The target is a nuclear transport factor 2 family protein from Sphingosinicellaceae, with this sequence: MSAVGAMKRLGLRYARAIDRCDADLLLSIFTADGSVGNTDAADPDFVGHAALRQMVSQVDAMFIKTLHKVHNQLIDHEGGDTAVGETYCTASHVMPGTDGGWQVFDMAIRYQDSYRIDDRVWKFASRKLDVEWVEIRPVLDFDRSVFAKIAPR

Its binding site spans a helix, several strands and their connecting loops. The starting design is a 70-residue minibinder: MTLEEIKERLQELLDEAVEAKESGETAPSLDEKIERLRKILEFVDENKDTLGNGATTEIRYFIYAFEKNR

This is the structural model for those sequences.
């Protein structure tokens, strides 16, 4: 697999890890000092594997279900053991509504990513969310029992 | 928003949801709302010293989703 191909898979595995609440998978794709943050903040929100594990727990506490839909991925690798990239994502989060129903909260995200080789494997060194907009929509039909056997945690 | 302000807003949302349930609302989404608010409040309390500012971005959007539609 090419270096660019390997780095693109990290974005797909990030989405899987969050959506499955799979902290071990998330930690496996980040360097030991890896971080997640937001482009409009000076400091990252989560730094290191202990914090990244807590990030998974935070998402699980807030939302019934998530679905990170990965779109455009651009990787800039000029050789060597580092690279940067930009990944577009629509992150959907199902949560209780305000009127007795259910709602989905969507984030339109441009991830700003840096990558580094760690023990001969490409990993995220950092991921920063650049949130373009958010939207909220009603969820008309949601039945967790239909999907219980599909996504055990 | 500071972590303390986040906690205050989450507690206000929880108190409001509990009052709605005590006044007779029975929607399953209300029960889930109470559960999620309790869970994230507990998470914030247990982790406030270890995560620094790491709890703020998505929690702020979570709060916003309830406040925008109040």
């Amino acid at each position: 697999m090419s270096a660019v191909g390997a780095m693109k898979r990290l974005g797909l595995r990030y989405a899987r890890a969050i959506d499955r609440c799979d902290a071990d998978l998330l930690l496996s794709i980040f360097t030991a000092d890896g971080s997640v943050g937001n482009t409009d903040a000076a400091d990252p929100d989560f730094v290191g594997h202990a914090a990244l594990r807590q990030m998974v727990s935070q998402v699980d506490a807030m939302f019934i279900k998530t679905l990170h839909k990965v779109h455009n991925q651009l990787i800039d690798h000029e050789g060597g053991d580092t690279a940067v990239g930009e990944t577009y994502c629509t992150a959907s989060h199902v949560m209780p509504g305000t009127d007795g129903g259910w709602q989905v909260f969507d984030m339109a995200i441009r991830y700003q990513d840096s990558y580094r080789i760690d023990d001969r494997v490409w990993k995220f060194a950092s991921r920063k969310l650049d949130v373009e907009w958010v939207e909220i929509r009603p969820v008309l039909d949601f039945d967790r029992s239909v999907f219980a056997k599909i996504a055990p945690r | 928003m500071t972590l303390e302000e986040i906690k205050e807003r989450l507690q206000e949302l929880l108190d409001e949801a509990v009052e709605a349930k005590e006044s007779g609302e029975t929607a399953p989404s209300l029960d889930e709302k109470i559960e999620r608010l309790r869970k994230i409040l507990e998470f914030v309390d247990e982790n406030k010293d270890t995560l620094g500012n790491g709890a703020t971005t998505e929690i702020r959007y979570f709060i916003y989703a309830f406040e925008k539609n109040r």

The binder meets the site mainly through its second and third helices. None of these designs has been made or tested, so every structure and binding effect is computed. Each candidate is built from, and compared with, the best design so far, the incumbent.

Binder E32 lies against target I64, P96 and W102, while binder L51 grazes target D45 and Q54. Would E32D with L51A hurt how the binder sticks? No, the prediction shows no real effect, and the incumbent stays. The shorter aspartate loses target P96, the alanine makes no lasting contact, and binder I40 picks up target A61. The lost contacts appear to be minor or offset.

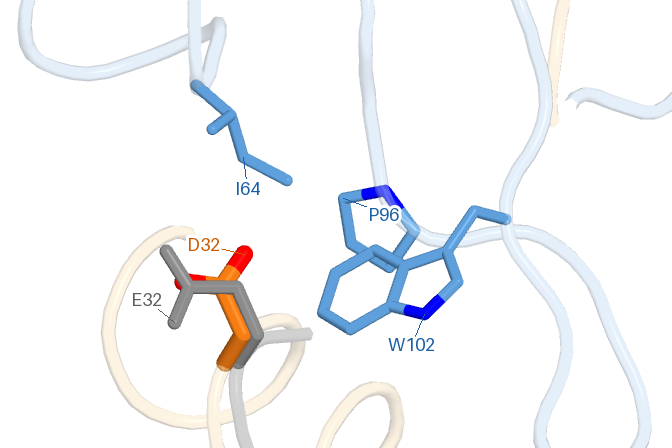
E32D beside target I64, P96 and W102, with the old side chain gray, the new one orange and target residues blue. Throughout, dashed lines are the polar contacts of just the one model drawn; some don't hold up in repeat predictions, and the text doesn't count them.

In the binder's third helix, A65 rests on target M95. What does A65D do to binding when paired with L51D at the interface's edge? The pair is predicted to impair it severely, and no reliable bound arrangement emerges. Burying a charge against methionine is a plausible cause, though either mutation could contribute.

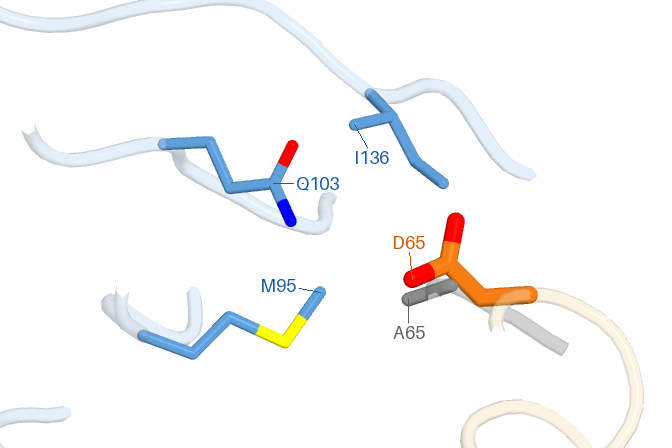
A65D with target M95, Q103 and I136.

Binder S29 hydrogen-bonds to the target backbone at G100 and G101, and binder R36 does so at D60. Between them, E32 covers target I64, P96 and W102. Do S29Q, E32V and R36L reduce affinity? Yes, predicted affinity falls sharply, and the candidate cannot be placed with confidence. Leucine cannot supply arginine's side-chain hydrogen bonds, and glutamine may be too long to reproduce serine's.

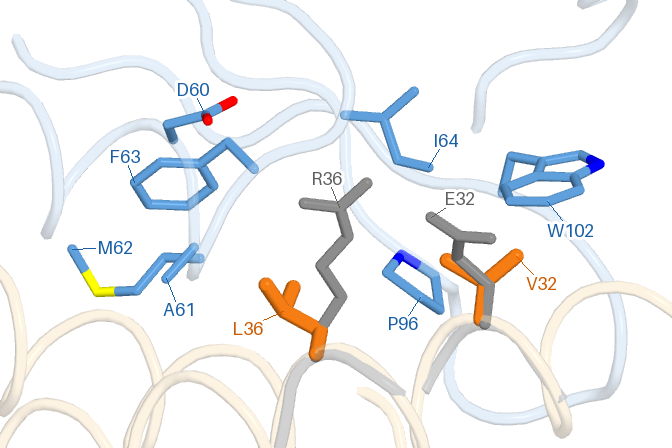
R36L and E32V laid onto the incumbent's pose, near target D60, I64, P96 and W102.

Binder F62 nestles among target M62, F63 and M95. Is F62M harmful or helpful to the complex? Harmful, by prediction, and the binding geometry becomes uncertain. Methionine is also hydrophobic, so this patch probably prefers the broad, rigid shape of a ring.

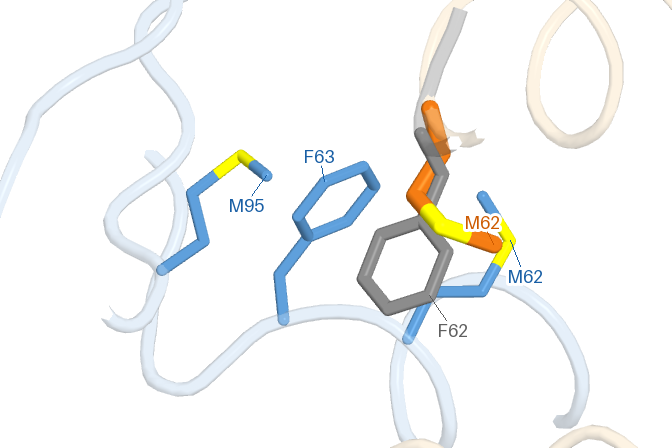
Binder mutation F62M among target M62, F63 and M95.

Binder F43, on the second helix, lies across Q54, S57 and Q58 of the target's helix. Should F43A go into an affinity-maturation round? No, it is expected to undermine binding badly. No convincing complex results, possibly because a lone methyl group leaves too much of that helix uncovered.

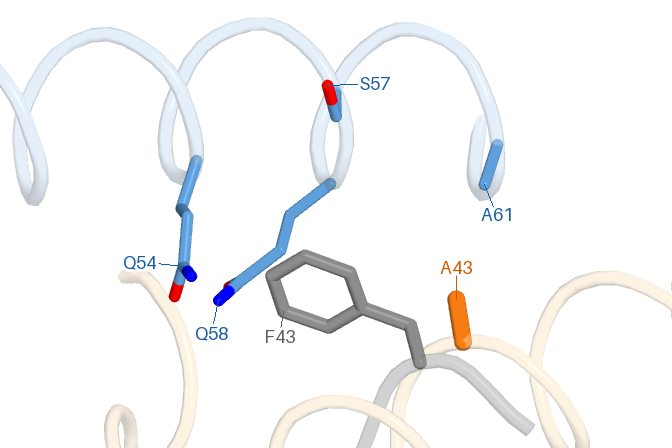
F43A facing target Q54, S57, Q58 and A61.

Binder I59 presses on target Q58 and M62, and binder L51 skims target D45 and Q54. Does a candidate with L51N and I59F bind more tightly than the incumbent? No, modelled binding is weaker. The asparagine reaches target F46 and Q54, but the phenylalanine keeps only target M62, and binder S29 loses its packing against target G101. The ring may fit poorly where isoleucine sat, though its effect is not isolated.

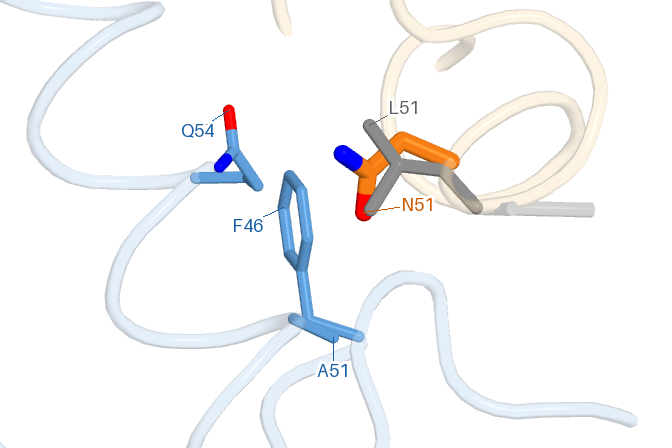
L51N near target F46, A51 and Q54.

A27, in a binder loop, touches target G100. Would A27S hurt the binder's hold? No, it is actually predicted to help, and this candidate becomes the incumbent. The serine only brushes target G100, so the contacts do not explain the gain.

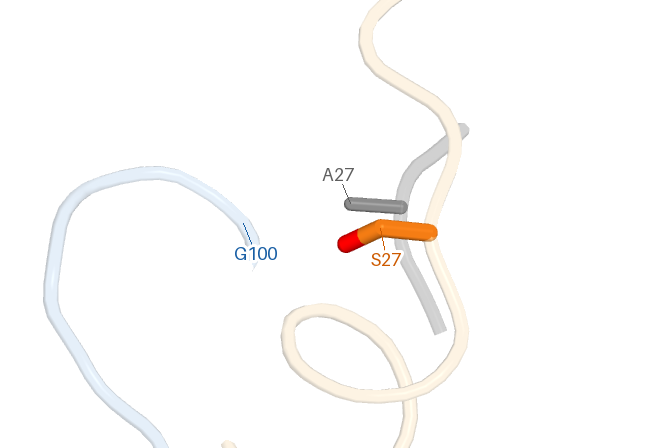
A27S next to target G100.

Binder F43 covers the target's helix, binder T57 hydrogen-bonds to target N38 and D45, and binder N69 bonds to target T98 and Q103. What do F43I, T57M and N69S do to binding? They enhance it in the prediction, and all three are carried forward. The methionine spreads over target G37, N38, D45, F46 and L129 while keeping a backbone hydrogen bond to D45. The isoleucine and serine make only light contact. Nearby, binder T56 gains a backbone bond to target D45, and binder E58 meets target F46. Methionine's wider packing is an appealing explanation, but the credit belongs to the set.

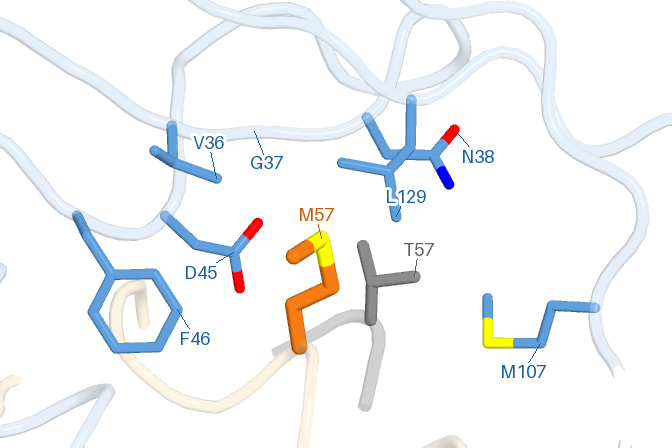
T57M with target residues including G37, N38, D45, F46 and L129.

In this incumbent, binder R36 bonds to the target backbone at D60, A61 and F63. Binder S27 sits against target G100, and binder S69 grazes target T98, Q103 and I136. Do S27T, R36L and S69G reduce affinity? Yes, computed affinity drops steeply. The binder shifts, the leucine lands by target G97, T98 and Q103, and binder S29 loses its hydrogen bonds. Neither the threonine nor the glycine holds a contact. Both candidates carrying R36L fare badly, which suggests that arginine fixes the binder's position, although both include other mutations.

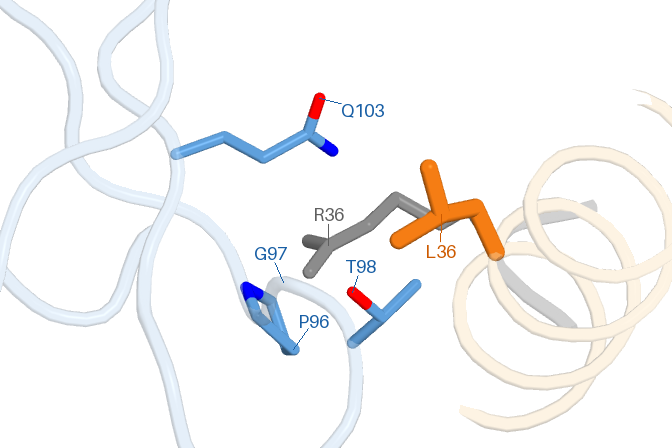
R36L near target P96, G97, T98 and Q103, with the incumbent laid onto the candidate's pose.

A55, in the loop before the binder's third helix, touches target F46 and bonds through its backbone to target Q58. Is A55G harmful or helpful? Helpful, according to the prediction, and it joins the incumbent. Glycine keeps the bond to target Q58 and adds backbone bonding to target D45. Binder N47 and S69 also gain hydrogen bonds, to target Q54 and Q103 respectively. Without a side chain, the loop can probably bend closer to the target's strand.

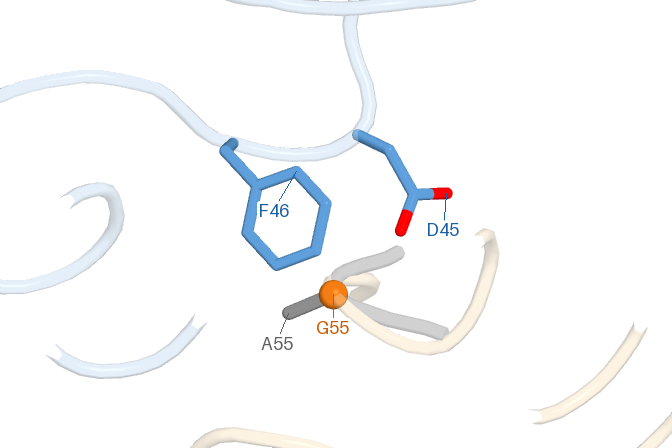
A55G beside target D45 and F46.

Binder Y61 bonds to target N38 and leans on target M107, while binder E32 and G55 hold the contacts already described. Should E32K, G55Q and Y61P go into affinity maturation? No, they are predicted to weaken binding greatly, and the complex has no dependable geometry. Proline removes the aromatic ring and may distort the third helix, while the charge reversal and the loss of glycine could add to the damage.

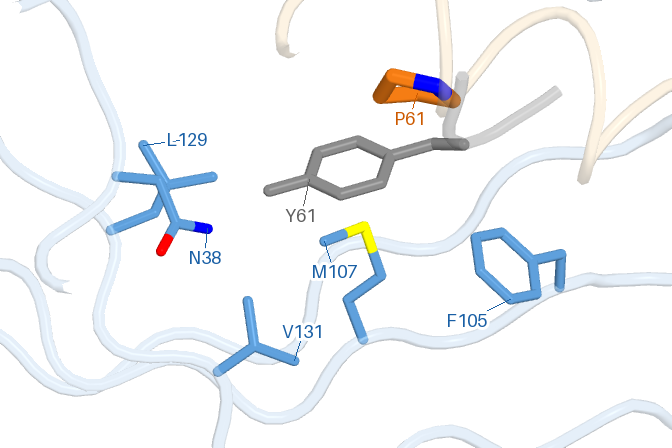
Y61P laid onto the incumbent's pose, with target N38, F105, M107, L129 and V131.

On the third helix, binder E58 contacts target F46 and V59, and binder F66 contacts target M95 and P96. Does the candidate with E58F and F66L bind more tightly? Yes, tighter binding is predicted, and it takes over as incumbent. The new phenylalanine settles against target F46, M55 and L129, and the leucine retains target M95. Binder M57 gives up target L129, and binder Y61 replaces Y64 against target F105. Exchanging a carboxylate for a ring in such oily surroundings probably helps, though neither mutation is tried alone.

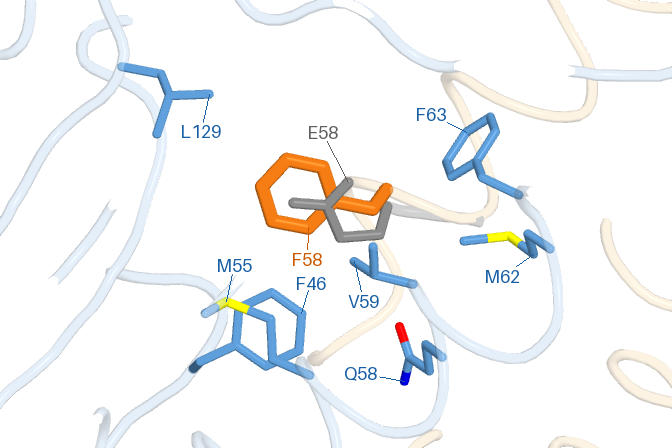
E58F among target residues including F46, M55, V59 and L129.

Binder A65 now touches target M95 and F105. Would A65V hurt binding? No, it is expected to make little difference, so alanine stays. Valine adds target I136, while binder S29 loses its bond to target G100. There seems to be room for a slightly larger nonpolar group, but no net reward.

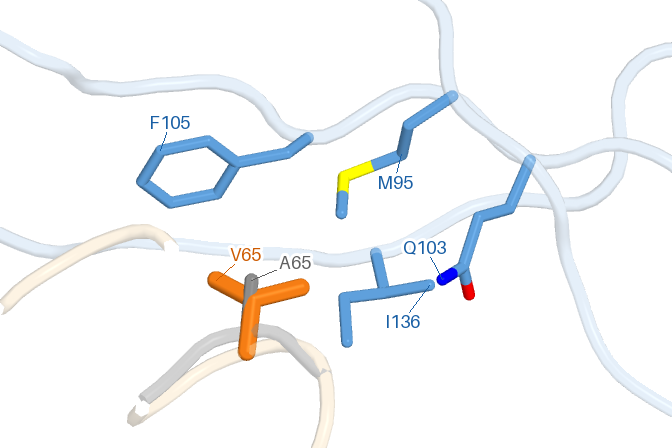
A65V with target M95, Q103, F105 and I136.

Along the second helix, binder S29 bonds to target G100 and G101, binder K39 skims target A61, and binder N47 bonds to target Q54. What do S29A, K39Y and N47Q do to binding? They impair it heavily in the prediction. The binder moves, taking the tyrosine to target M95 and P96 and the glutamine to target A61. The alanine has no stable contact, and binder E32 loses its three usual partners. Removing serine's hydroxyl may release an anchor, or tyrosine may favor another placement.

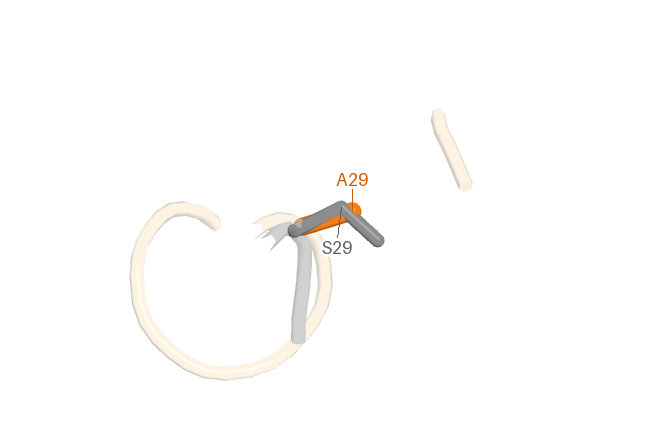
S29A with the incumbent laid onto the candidate's pose and no target residue near enough to draw.

The binder's terminal R70 only grazes target T98. Does R70N reduce affinity? No, predicted affinity holds steady, and the incumbent is retained. Asparagine touches target T98 just as lightly, and binder I43 picks up target S57. This end of the chain probably contributes little.

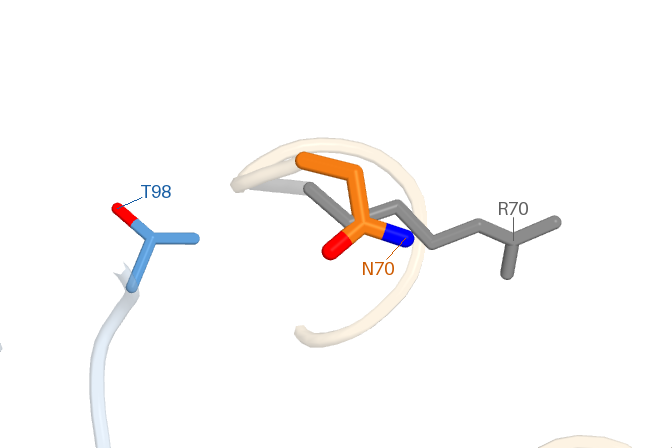
R70N beside target T98.

Binder E32 still spans target I64, P96 and W102, and binder I43 rests on target Q58. Are E32A and I43V together harmful or helpful? They are predicted to be harmful. The alanine keeps only target W102, the valine hardly reaches the target's helix, and binder R36 loses its bond to target A61. Shortening both side chains probably sacrifices too much packing.

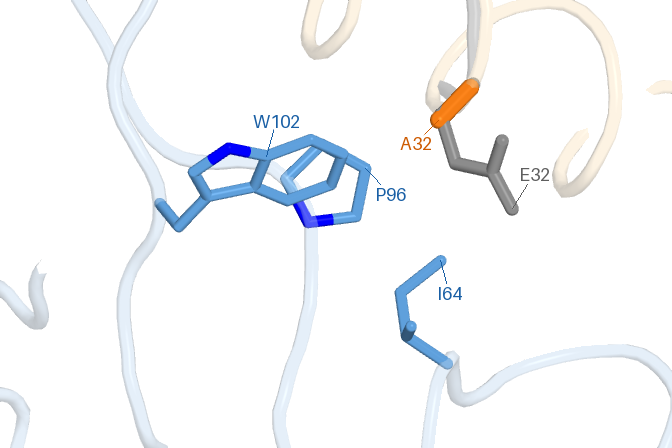
E32A with target I64, P96 and W102.

Binder G55 and T56 both bond through their backbones to target D45, and binder I59 fits against target Q58 and M62. Should G55F, T56N and I59L go into affinity maturation? No, computed binding is far weaker. The phenylalanine touches target F46 and Q58, but binder positions 55, 56 and 57 all lose their backbone bonds to target D45, and the leucine makes only faint contact. Bulk in this loop may pry it off the target's strand.

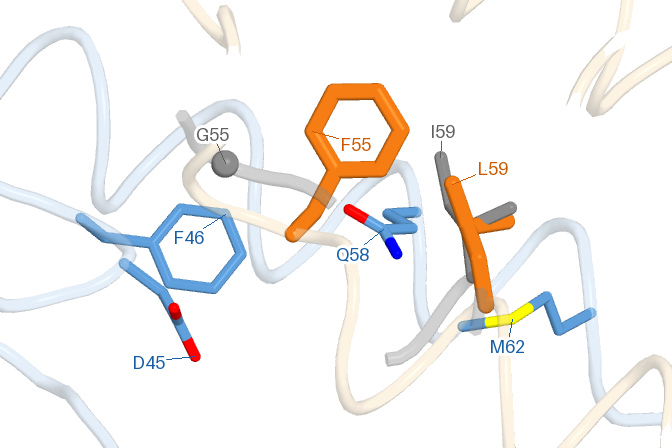
G55F and I59L near target D45, F46, Q58 and M62.

The best design overall is the incumbent carrying A27S, F43I, A55G, T57M, E58F, F66L and N69S. It is predicted to bind far better than the start, with a confidently modelled interface. Its sequence is: MTLEEIKERLQELLDEAVEAKESGETSPSLDEKIERLRKILEIVDENKDTLGNGGTMFIRYFIYALEKSR

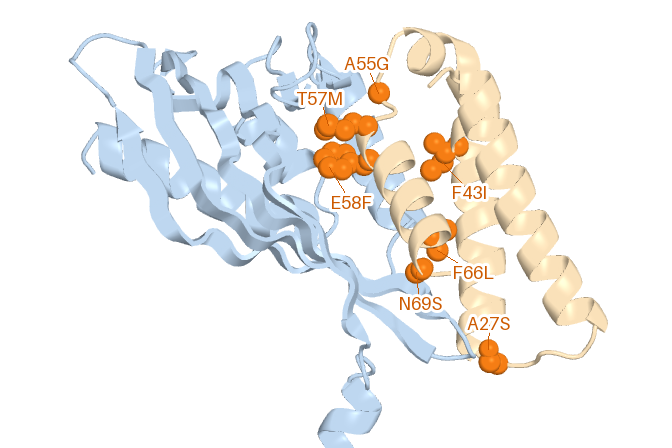
The whole final complex, with the target pale blue, the binder pale orange and side chains that differ from the start as orange spheres.

Against this target, the predictions favor a hydrophobic face on the binder's third helix. Binder M57 and F58 surround target F46, a branched I59 meets target Q58 and M62, and Y61 covers target F105 and M107. Binder position 62 does better with phenylalanine than methionine, and position 65 accepts a small nonpolar residue against target M95. Just before this helix, glycine at binder position 55 is favored, apparently because it lets the loop's backbone bond to target D45.

On the second helix, the predictions favor keeping binder S29 and R36 as hydrogen-bond partners for the target's backbone, E32 against target I64, P96 and W102, and a substantial hydrophobic side chain at binder position 43. They argue against alanine at 43 and, less certainly because these mutations come in groups, against bulk at 55, proline at 61, charge at 65, or replacing the binder's S29 or R36.